# Designing a minibinder against a viral endonuclease

The target is an endonuclease from Prokaryotic dsDNA virus sp.

Target sequence: MGKKSRDKGATFERWLVNEMKDNLGENLLEQPSRNLSQYQQKGQSDIIIPGFAFEAKAYAKGYTHKKDWWVQACEQAGDLEPVLVYKYDYQEPRAVISLSLVSSEYQGTGMTCAISLPTLWYIVREKLAERG

Starting binder, the first template: MEEKLTKEEIEEYKEEVKRTALKELKSFAKEENIDVSEETLKKIADEVVDELFEKHMSDKLTKKEQLLVIDLPEAIVKVPEFLRWVLKKYLQ

Predicted starting complex, target first:
């Protein structure tokens, strides 16, 4: 039971990284240096691009994301913008983002929404262009 | 130019999102026992969706990008926390 869930999560993470390469470009993905100090910082996201940290969740059954998943994504993102990507079997993957990414008027509200991945990539590209 | 949505097509999508927003607001208000008329909810839905489209829709976008921008207001108007925030904003 636990092995299948961990394998499903790892497979989804690799899939997500490939999607990010296809949609955002390979040169945007950052990997922390693989040393002991970074492994000791367990709980930080391993899927990072400039400005964003991604958390991926894959499970067999469900419909909506859990609030604990968003809390975890926020904690692991630190100062980066958190993005939670989740997938249930036989459903399209979805992403949870803060509404502050949509408009500054939502800053400080803590509101989030679940969107499709194509919409997520559009938003991320726009935000990355603003940084460049 | 054949690869962009016309203004008429954008208005059709916007009206569809407004109908969705009104449905969601009515359901939310009923579930939360919020005393508000359907006329007021319609005004709120129209104004909120108009603002979301005005902020994000542009004829400088490709058709694919325009369709993605329509999906964003559609997703937002279904969020219960957003519906509560909107009602607080417009009923104060």
């Amino acid at each position: 039971m636990g092995k299948k869930s961990r394998d499903k999560g790892a497979t989804f993470e690799r899939w997500l990284v490939n999607e990010m390469k296809d949609n955002l470009g390979e040169n945007l993905l950052e990997q922390p240096s693989r040393n002991l100090s970074q492994y000791q910082q367990k709980g930080q996201s391993d899927i990072i691009i400039p400005g964003f940290a991604f958390e991926a969740k894959a499970y067999a059954k469900g419909y909506t994301h859990k609030k604990d998943w968003w809390v975890q994504a926020c904690e692991q993102a630190g100062d980066l913008e958190p993005v939670l990507v989740y997938k249930y079997d036989y459903q399209e993957p979805r992403a949870v983002i803060s509404l502050s990414l949509v408009s500054s008027e939502y800053q400080g509200t803590g509101m989030t929404c679940a969107i499709s991945l194509p919409t997520l990539w559009y938003i991320v590209r726009e935000k990355l262009a603003e940084r460049g | 130019m054949e690869e962009k949505l016309t203004k008429e097509e954008i208005e059709e999508y916007k009206e569809e999102v407004k109908r969705t927003a009104l449905k969601e607001l009515k359901s939310f208000a009923k579930e939360e026992n919020i005393d508000v008329s359907e006329e007021t909810l319609k005004k709120i839905a129209d104004e909120v969706v108009d603002e979301l489209f005005e902020k994000h829709m542009s004829d400088k976008l490709t058709k694919k990008e325009q369709l993605l921008v329509i999906d964003l207001p559609e997703a937002i108007v279904k969020v219960p926390e957003f519906l509560r925030w909107v009602l607080k904003k417009y009923l104060q």

All structures and outcomes here reflect how a computer model sees the interface, and none comes from an experiment.

## p.Leu68Gly and p.Phe82Leu

Problem: Binder Leu68 rests against target Pro118, and binder Phe82 against target Leu99, Tyr106 and Met111. What happens when both shrink?

Solution: The calculation strongly disfavors the mutant and finds no reliable binding arrangement. Both substitutions remove hydrophobic surface, and glycine may also loosen helix 3.

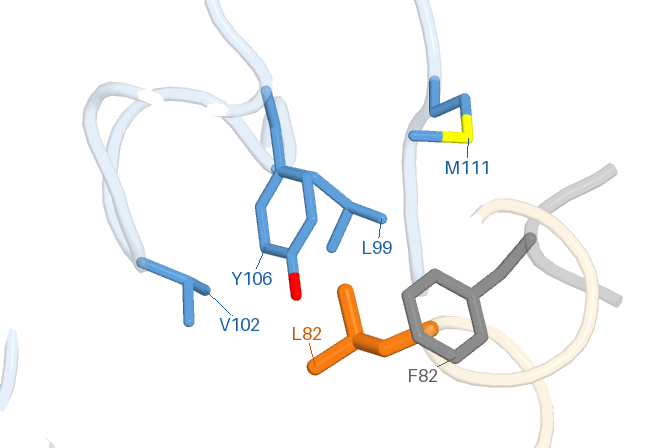
p.Phe82Leu overlaid on the template's pose near target Leu99, Val102, Tyr106 and Met111, with the old side chain gray, the new one orange and target residues blue. Only one of the repeated predictions is pictured each time, with dashes for its possible hydrogen bonds; the discussion ignores those that don't recur across predictions.

## p.Lys55Ala and p.Asp71Phe

Problem: Binder Lys55 lies against target Ser103, hydrogen-bonds to it and forms a salt bridge with Glu105. Binder Asp71 grazes target Thr119. How do alanine and phenylalanine compare?

Solution: This mutant scores far below the template, and its placement is uncertain. Lost polar contacts or crowding by the new ring could be responsible.

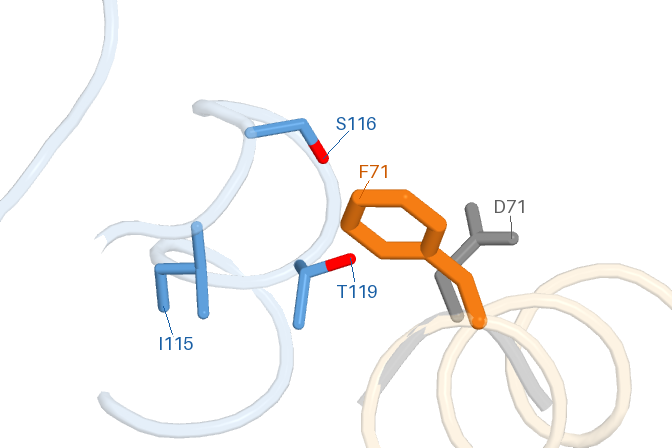
p.Asp71Phe overlaid on the template's pose beside target Ile115, Ser116 and Thr119.

## p.Leu52Tyr, p.Lys55Asp and p.Asp71Ala

Problem: Binder Leu52 and Asp71 only brush target Tyr106 and Thr119, respectively, while binder Lys55 engages target Ser103 and Glu105. What follows from replacing all three?

Solution: The combination is predicted to be highly deleterious, with no dependable pose. Asp55 may repel target Glu105, though the other substitutions could also contribute.

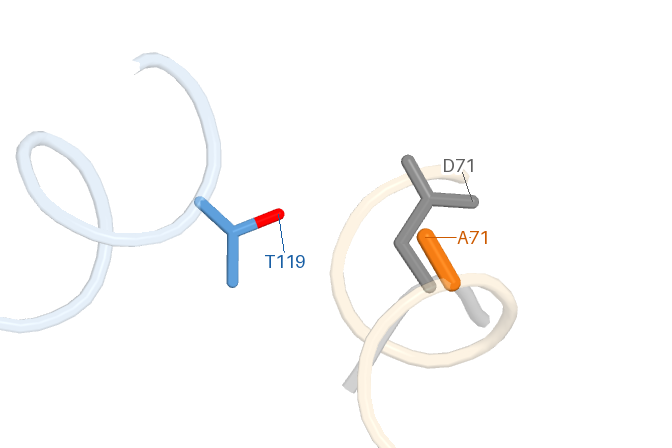
p.Asp71Ala overlaid on the template's pose beside target Thr119.

## p.Glu74Met and p.Arg84Glu

Problem: Neither binder Glu74 nor Arg84 keeps contact with the target. Does changing their charges matter?

Solution: The pair is predicted to be neutral, so the template stays. The new side chains also lack stable target contacts, which probably explains the tolerance.

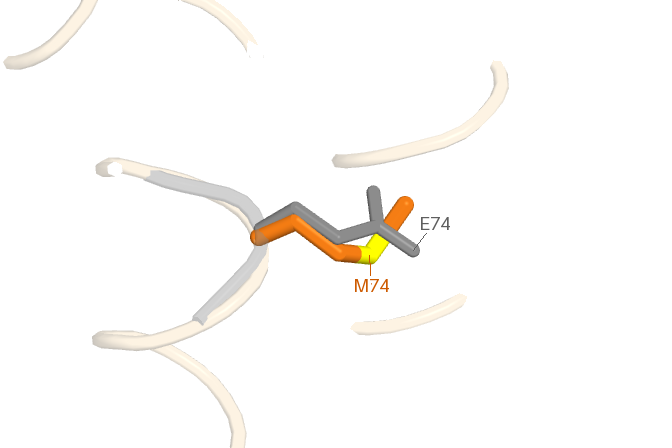
p.Glu74Met, with no target residue close enough to draw.

## p.Phe28Lys, p.Asp35Glu and p.Pro73Thr

Problem: Binder Phe28 in helix 1, Asp35 in a loop and Pro73 in helix 3 have no lasting target contacts. What do these substitutions do?

Solution: The mutant comes out far ahead in the prediction and becomes the template. The new residues form no steady contacts either, but binder Leu52 now packs against target Tyr106, and binder Leu68 against target Tyr122. Removing proline may let helix 3 settle better, although no substitution is tested alone.

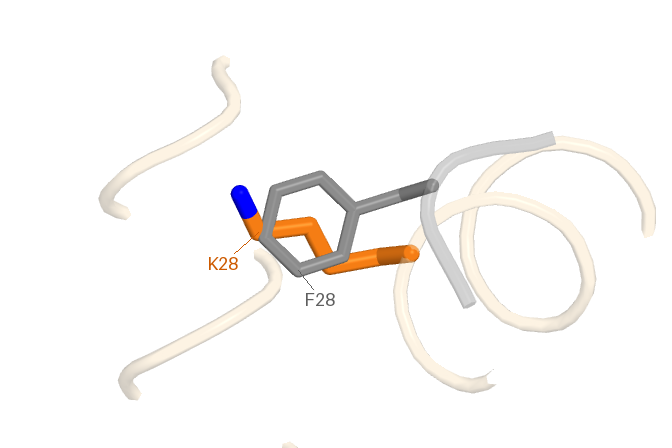
p.Phe28Lys, with no target residue within drawing range.

## p.Glu51Lys and p.Leu68Ala

Problem: Binder Glu51 sits near the like-charged target Glu105, and binder Leu68 leans on target Pro118 and Tyr122. How does a charge reversal plus a smaller side chain fare?

Solution: The calculation favors this mutant, and both substitutions enter the template. Lys51 forms a salt bridge with target Glu105, while Ala68 nestles against target Thr119 and Tyr122. Turning repulsion into attraction plausibly helps, and alanine may allow a close fit while supporting the helix better than glycine.

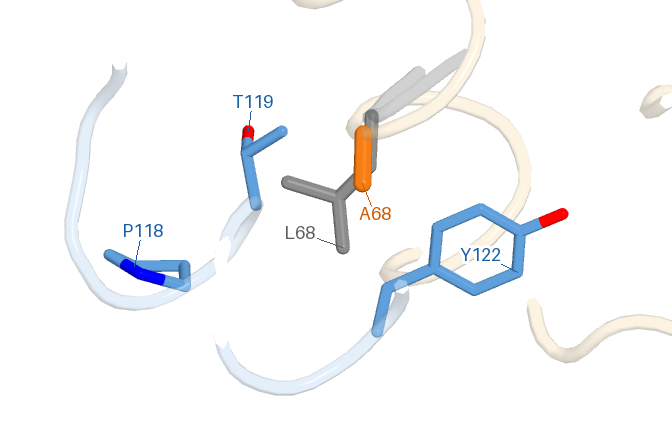
p.Leu68Ala beside target Pro118, Thr119 and Tyr122.

## p.Ala68Gln and p.Val79His

Problem: Binder Ala68 touches target Thr119 and Tyr122, and binder Val79, in a loop, touches target Cys113. What is the effect of larger, polar residues?

Solution: They are expected to hurt greatly. Both keep the old contacts, and Gln68 also touches target Pro118 and hydrogen-bonds to its backbone, while His79 does likewise with target Thr112. These additions do not explain the decline, but burying polar groups may cost more than the bonds return.

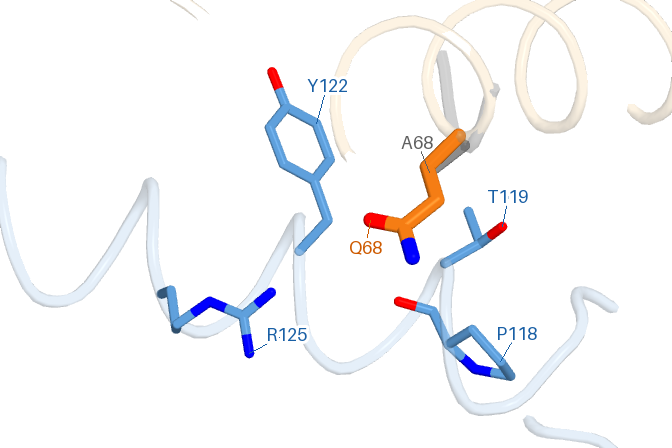
p.Ala68Gln beside target Pro118, Thr119, Tyr122 and Arg125.

## p.Leu72Gln, p.Ile76Phe and p.Trp85Met

Problem: Binder Leu72 meets target Val102, Thr119 and Ile123, and binder Ile76 meets target Leu99 and Val102. Binder Trp85 covers target Glu105, Tyr106, Thr109 and Met111. How does this surface respond to reshaping?

Solution: The mutant falls far behind in the prediction and cannot be placed with confidence. A polar group at 72, extra bulk at 76 and a missing ring at 85 could each spoil the hydrophobic fit.

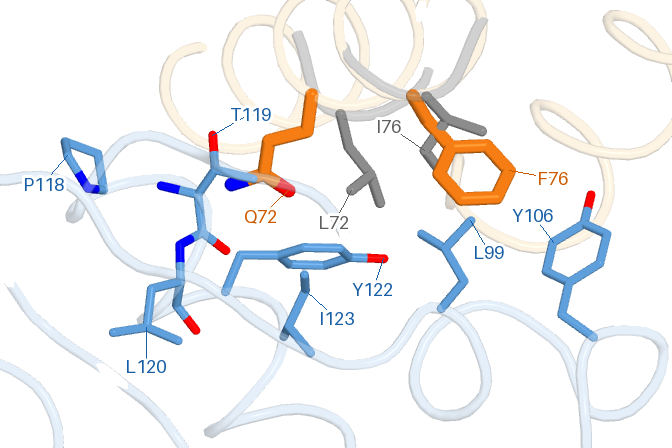
p.Leu72Gln and p.Ile76Phe overlaid on the template's pose among target Leu99, Tyr106, Pro118, Thr119, Leu120, Tyr122 and Ile123.

## p.Leu61Lys, p.Ala75Phe and p.Val79Leu

Problem: Binder Leu61 skims target Tyr122, binder Ala75 skims target Ala114 and Ile115, and binder Val79 rests on target Cys113. What do a new charge and added bulk bring?

Solution: The result scores far below the template, with no trustworthy pose. Phe75 and Leu79 may crowd the target's strand, although Lys61 could share the blame.

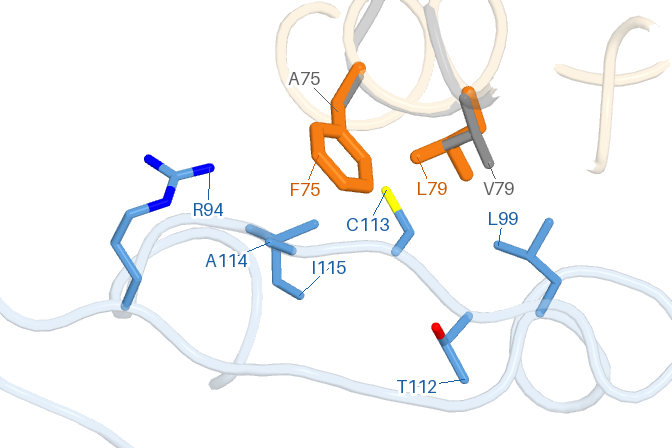
p.Ala75Phe and p.Val79Leu overlaid on the template's pose near target Arg94, Leu99 and Thr112 through Ile115.

## p.Lys14Arg and p.Ala75Glu

Problem: Binder Lys14 has no steady target partner, and binder Ala75 lightly touches target Ala114 and Ile115. How do arginine and glutamate perform?

Solution: The mutant scores level with the template and is not kept. Arg14 finds no partner, while Glu75 forms a salt bridge with target Arg94. Competition from water may limit that bridge's value.

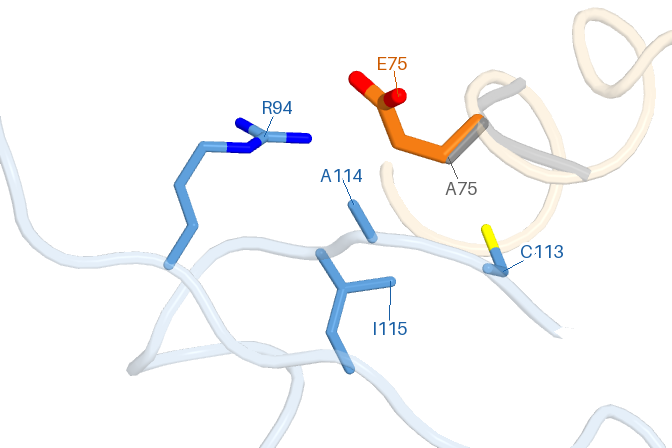
p.Ala75Glu beside target Arg94, Cys113, Ala114 and Ile115.

## p.Ala21Leu and p.Glu74Met

Problem: Binder Ala21 and Glu74 both lack persistent target contacts. Does more hydrophobic character here make a difference?

Solution: The prediction hardly moves, and the template stands. Neither new residue engages the target, so the added surface presumably offers the interface nothing.

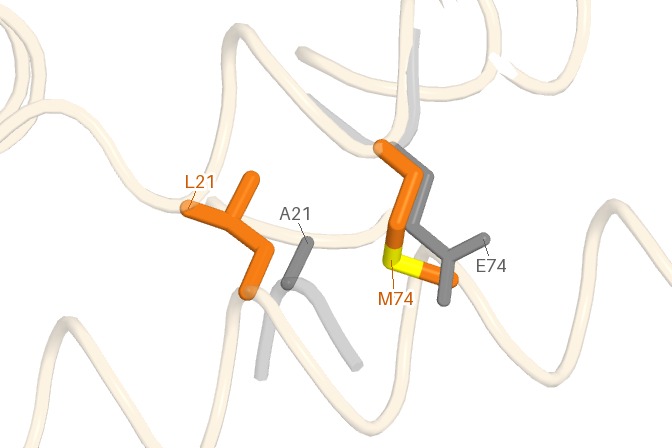
p.Ala21Leu and p.Glu74Met, with no target residue near enough to show.

## p.Val79Tyr, p.Trp85Arg and p.Lys89Tyr

Problem: Binder Val79 contacts target Cys113, binder Trp85 spans target Glu105, Tyr106, Thr109 and Met111, and binder Lys89 pairs with target Glu105. What comes of rearranging rings and charges?

Solution: The calculation heavily disfavors the mutant. Tyr79 lies against target Met111 and Thr112, hydrogen-bonding to the latter, but Arg85 only grazes target Thr109 and Met111, and Tyr89 loses the salt bridge. The binder shifts, giving up its Lys55 packing with target Ser103 and its His56 contacts with target Val102. These losses likely outweigh the gains.

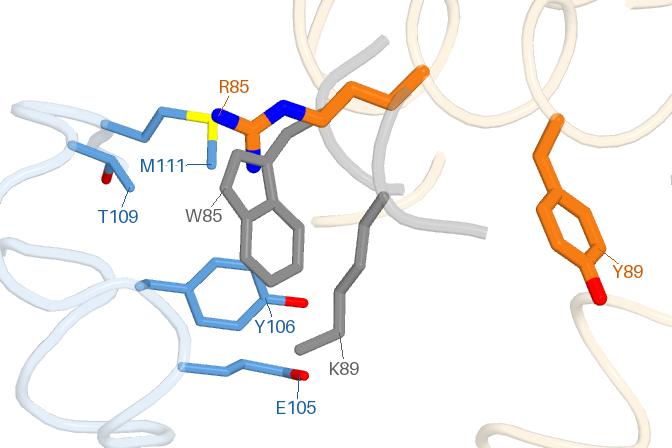
p.Trp85Arg and p.Lys89Tyr near target Glu105, Tyr106, Thr109 and Met111.

## p.Glu54Lys and p.Ala75Glu

Problem: Binder Glu54 holds no target contact, and binder Ala75 just reaches target Ala114 and Ile115. How does this pairing fare?

Solution: It is expected neither to help nor to hurt, leaving the template unchanged. Lys54 has no partner, and Glu75 again bridges to target Arg94, suggesting that this bridge adds little by itself.

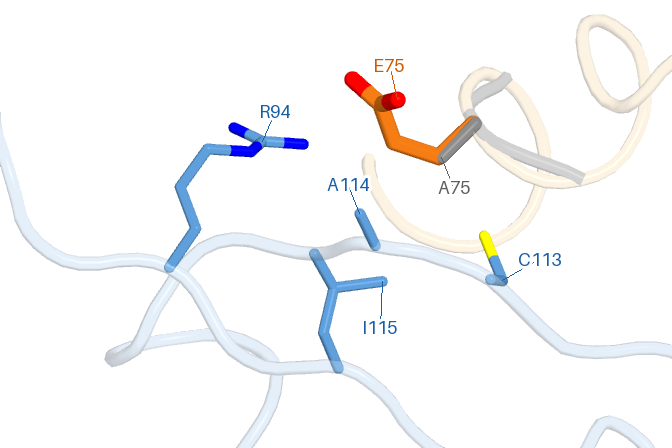
p.Ala75Glu near target Arg94 and Cys113 through Ile115.

## p.Lys51Met, p.Leu61Ile and p.Glu65Gln

Problem: Binder Lys51 pairs with target Glu105, and binder Leu61 brushes target Tyr122. Binder Glu65 rests on that tyrosine and pairs with target Arg125. What happens with similarly sized, uncharged replacements?

Solution: They are predicted to be strongly deleterious. Met51 only skims target Glu105 and Tyr106, Ile61 loses contact, and Gln65 retains just the tyrosine packing. Binder His56 also loses its hydrogen bond to target Val102. The missing salt bridges probably matter, even though binder Lys55 now pairs with target Glu105.

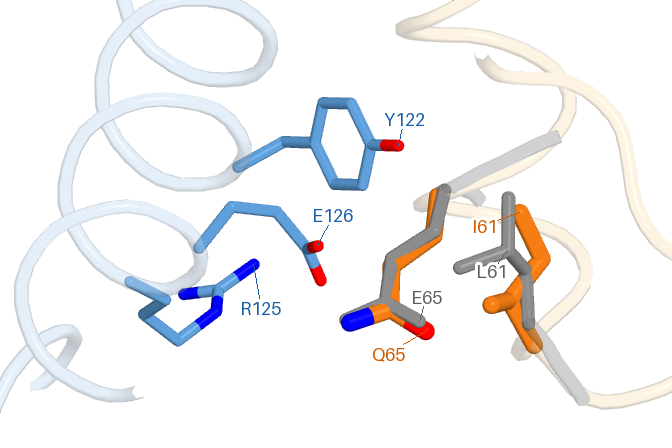
p.Glu65Gln and p.Leu61Ile near target Tyr122, Arg125 and Glu126.

## p.Leu52Glu and p.His56Ile

Problem: Binder Leu52 lies against target Tyr106. Binder His56 touches target Val102 and hydrogen-bonds to its backbone, while its own backbone bonds to target Tyr122. What if the two positions trade polarity?

Solution: The mutant comes out behind in the prediction. Glu52 hydrogen-bonds to target Tyr106 but brings negative charge near Glu105, and Ile56 keeps no steady contact. Repulsion and the lost histidine contacts are both plausible causes.

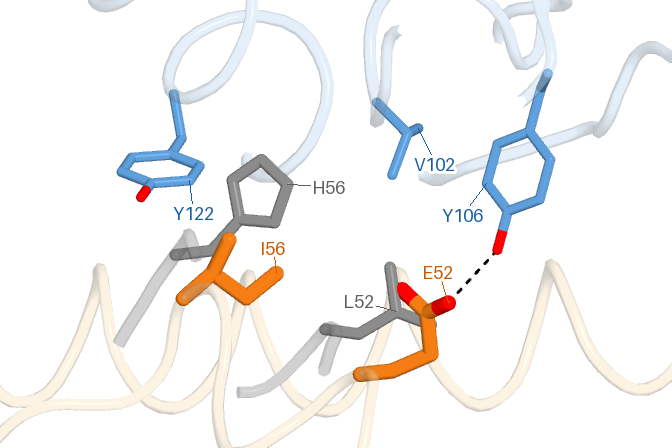
p.Leu52Glu and p.His56Ile near target Val102, Tyr106 and Tyr122.

## p.Glu65Asp and p.Ala75Glu

Problem: Binder Glu65 engages target Tyr122 and Arg125, while binder Ala75 grazes target Ala114 and Ile115. How does a shorter acid at 65 combine with a new one at 75?

Solution: The mutant scores above the template and replaces it. Asp65 keeps both interactions, and Glu75 pairs with target Arg94. New hydrogen bonds join binder His56 to target Tyr122, and binder Asp71 to target Ser116 and Thr119. Since earlier Glu75 mutants are neutral, the shorter acid may be what improves the fit, but the two could act together.

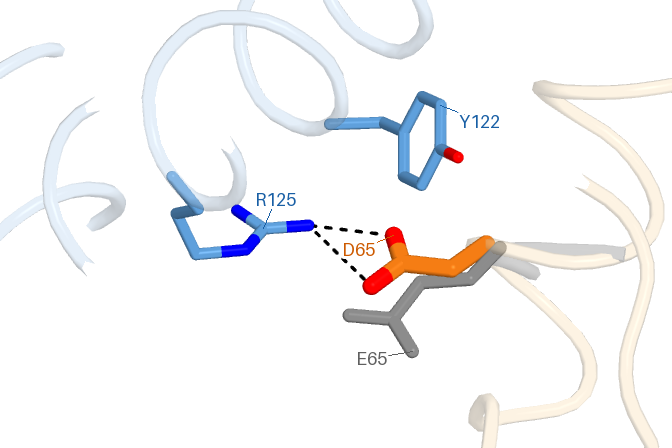
p.Glu65Asp beside target Tyr122 and Arg125.

## p.Lys55Pro and p.Glu74Met

Problem: Binder Lys55, in helix 2, now rests against target Val102 and Ser103, whereas binder Glu74 has no regular partner. What do proline and methionine change?

Solution: The calculation shows no clear preference, so the template is retained. Neither new residue holds a target contact. Lys55 thus seems dispensable here, perhaps because binder Lys51 now pairs with target Glu105.

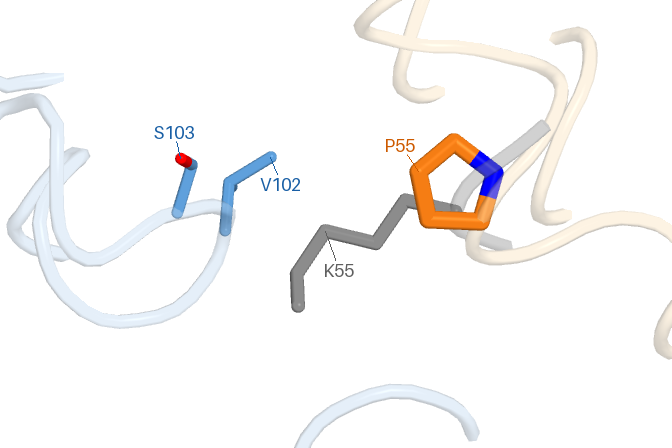
p.Lys55Pro beside target Val102 and Ser103.

## What this target wants from a binder

The best design carries p.Phe28Lys, p.Asp35Glu, p.Glu51Lys, p.Glu65Asp, p.Leu68Ala, p.Pro73Thr and p.Ala75Glu. It scores far above the start, with a confidently predicted interface.

Final sequence: MEEKLTKEEIEEYKEEVKRTALKELKSKAKEENIEVSEETLKKIADEVVDKLFEKHMSDKLTKKDQLAVIDLTEEIVKVPEFLRWVLKKYLQ

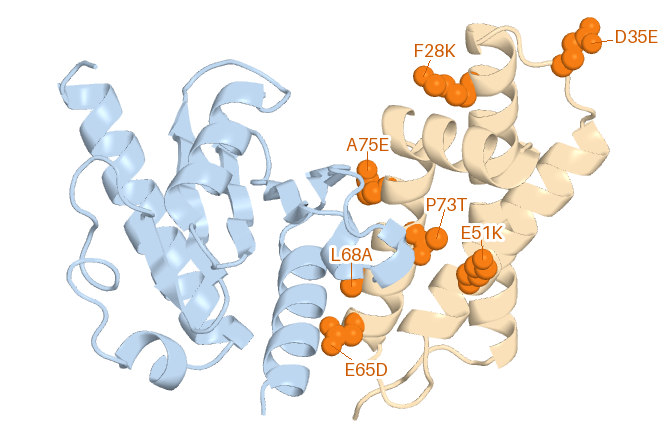
The final complex, with the target pale blue, the binder pale orange and side chains that differ from the start as orange spheres.

The predictions favor a hydrophobic center, with binder Leu72 and Ile76 covering target Leu99, Val102 and Ile123, and binder Leu52, Phe82 and Trp85 gathered around target Tyr106. Compact residues suit binder positions 68 and 79: alanine against target Thr119 and Tyr122, and valine against target Cys113.

Around this center, they favor complementary charges. Binder Lys51 and Lys89 face target Glu105, binder Asp65 faces target Arg125, and binder Glu75 faces target Arg94, though that bridge shows no benefit without Asp65. Binder His56 supplies hydrogen bonds to target Val102 and Tyr122, as binder Asp71 does to target Ser116 and Thr119.

Because the substitutions come in groups, individual roles remain inferences. The predictions nonetheless lean against acids near target Glu105, larger residues at binder position 79, polar groups in the hydrophobic center, loss of the rings at binder positions 82 and 85, and possibly proline within helix 3.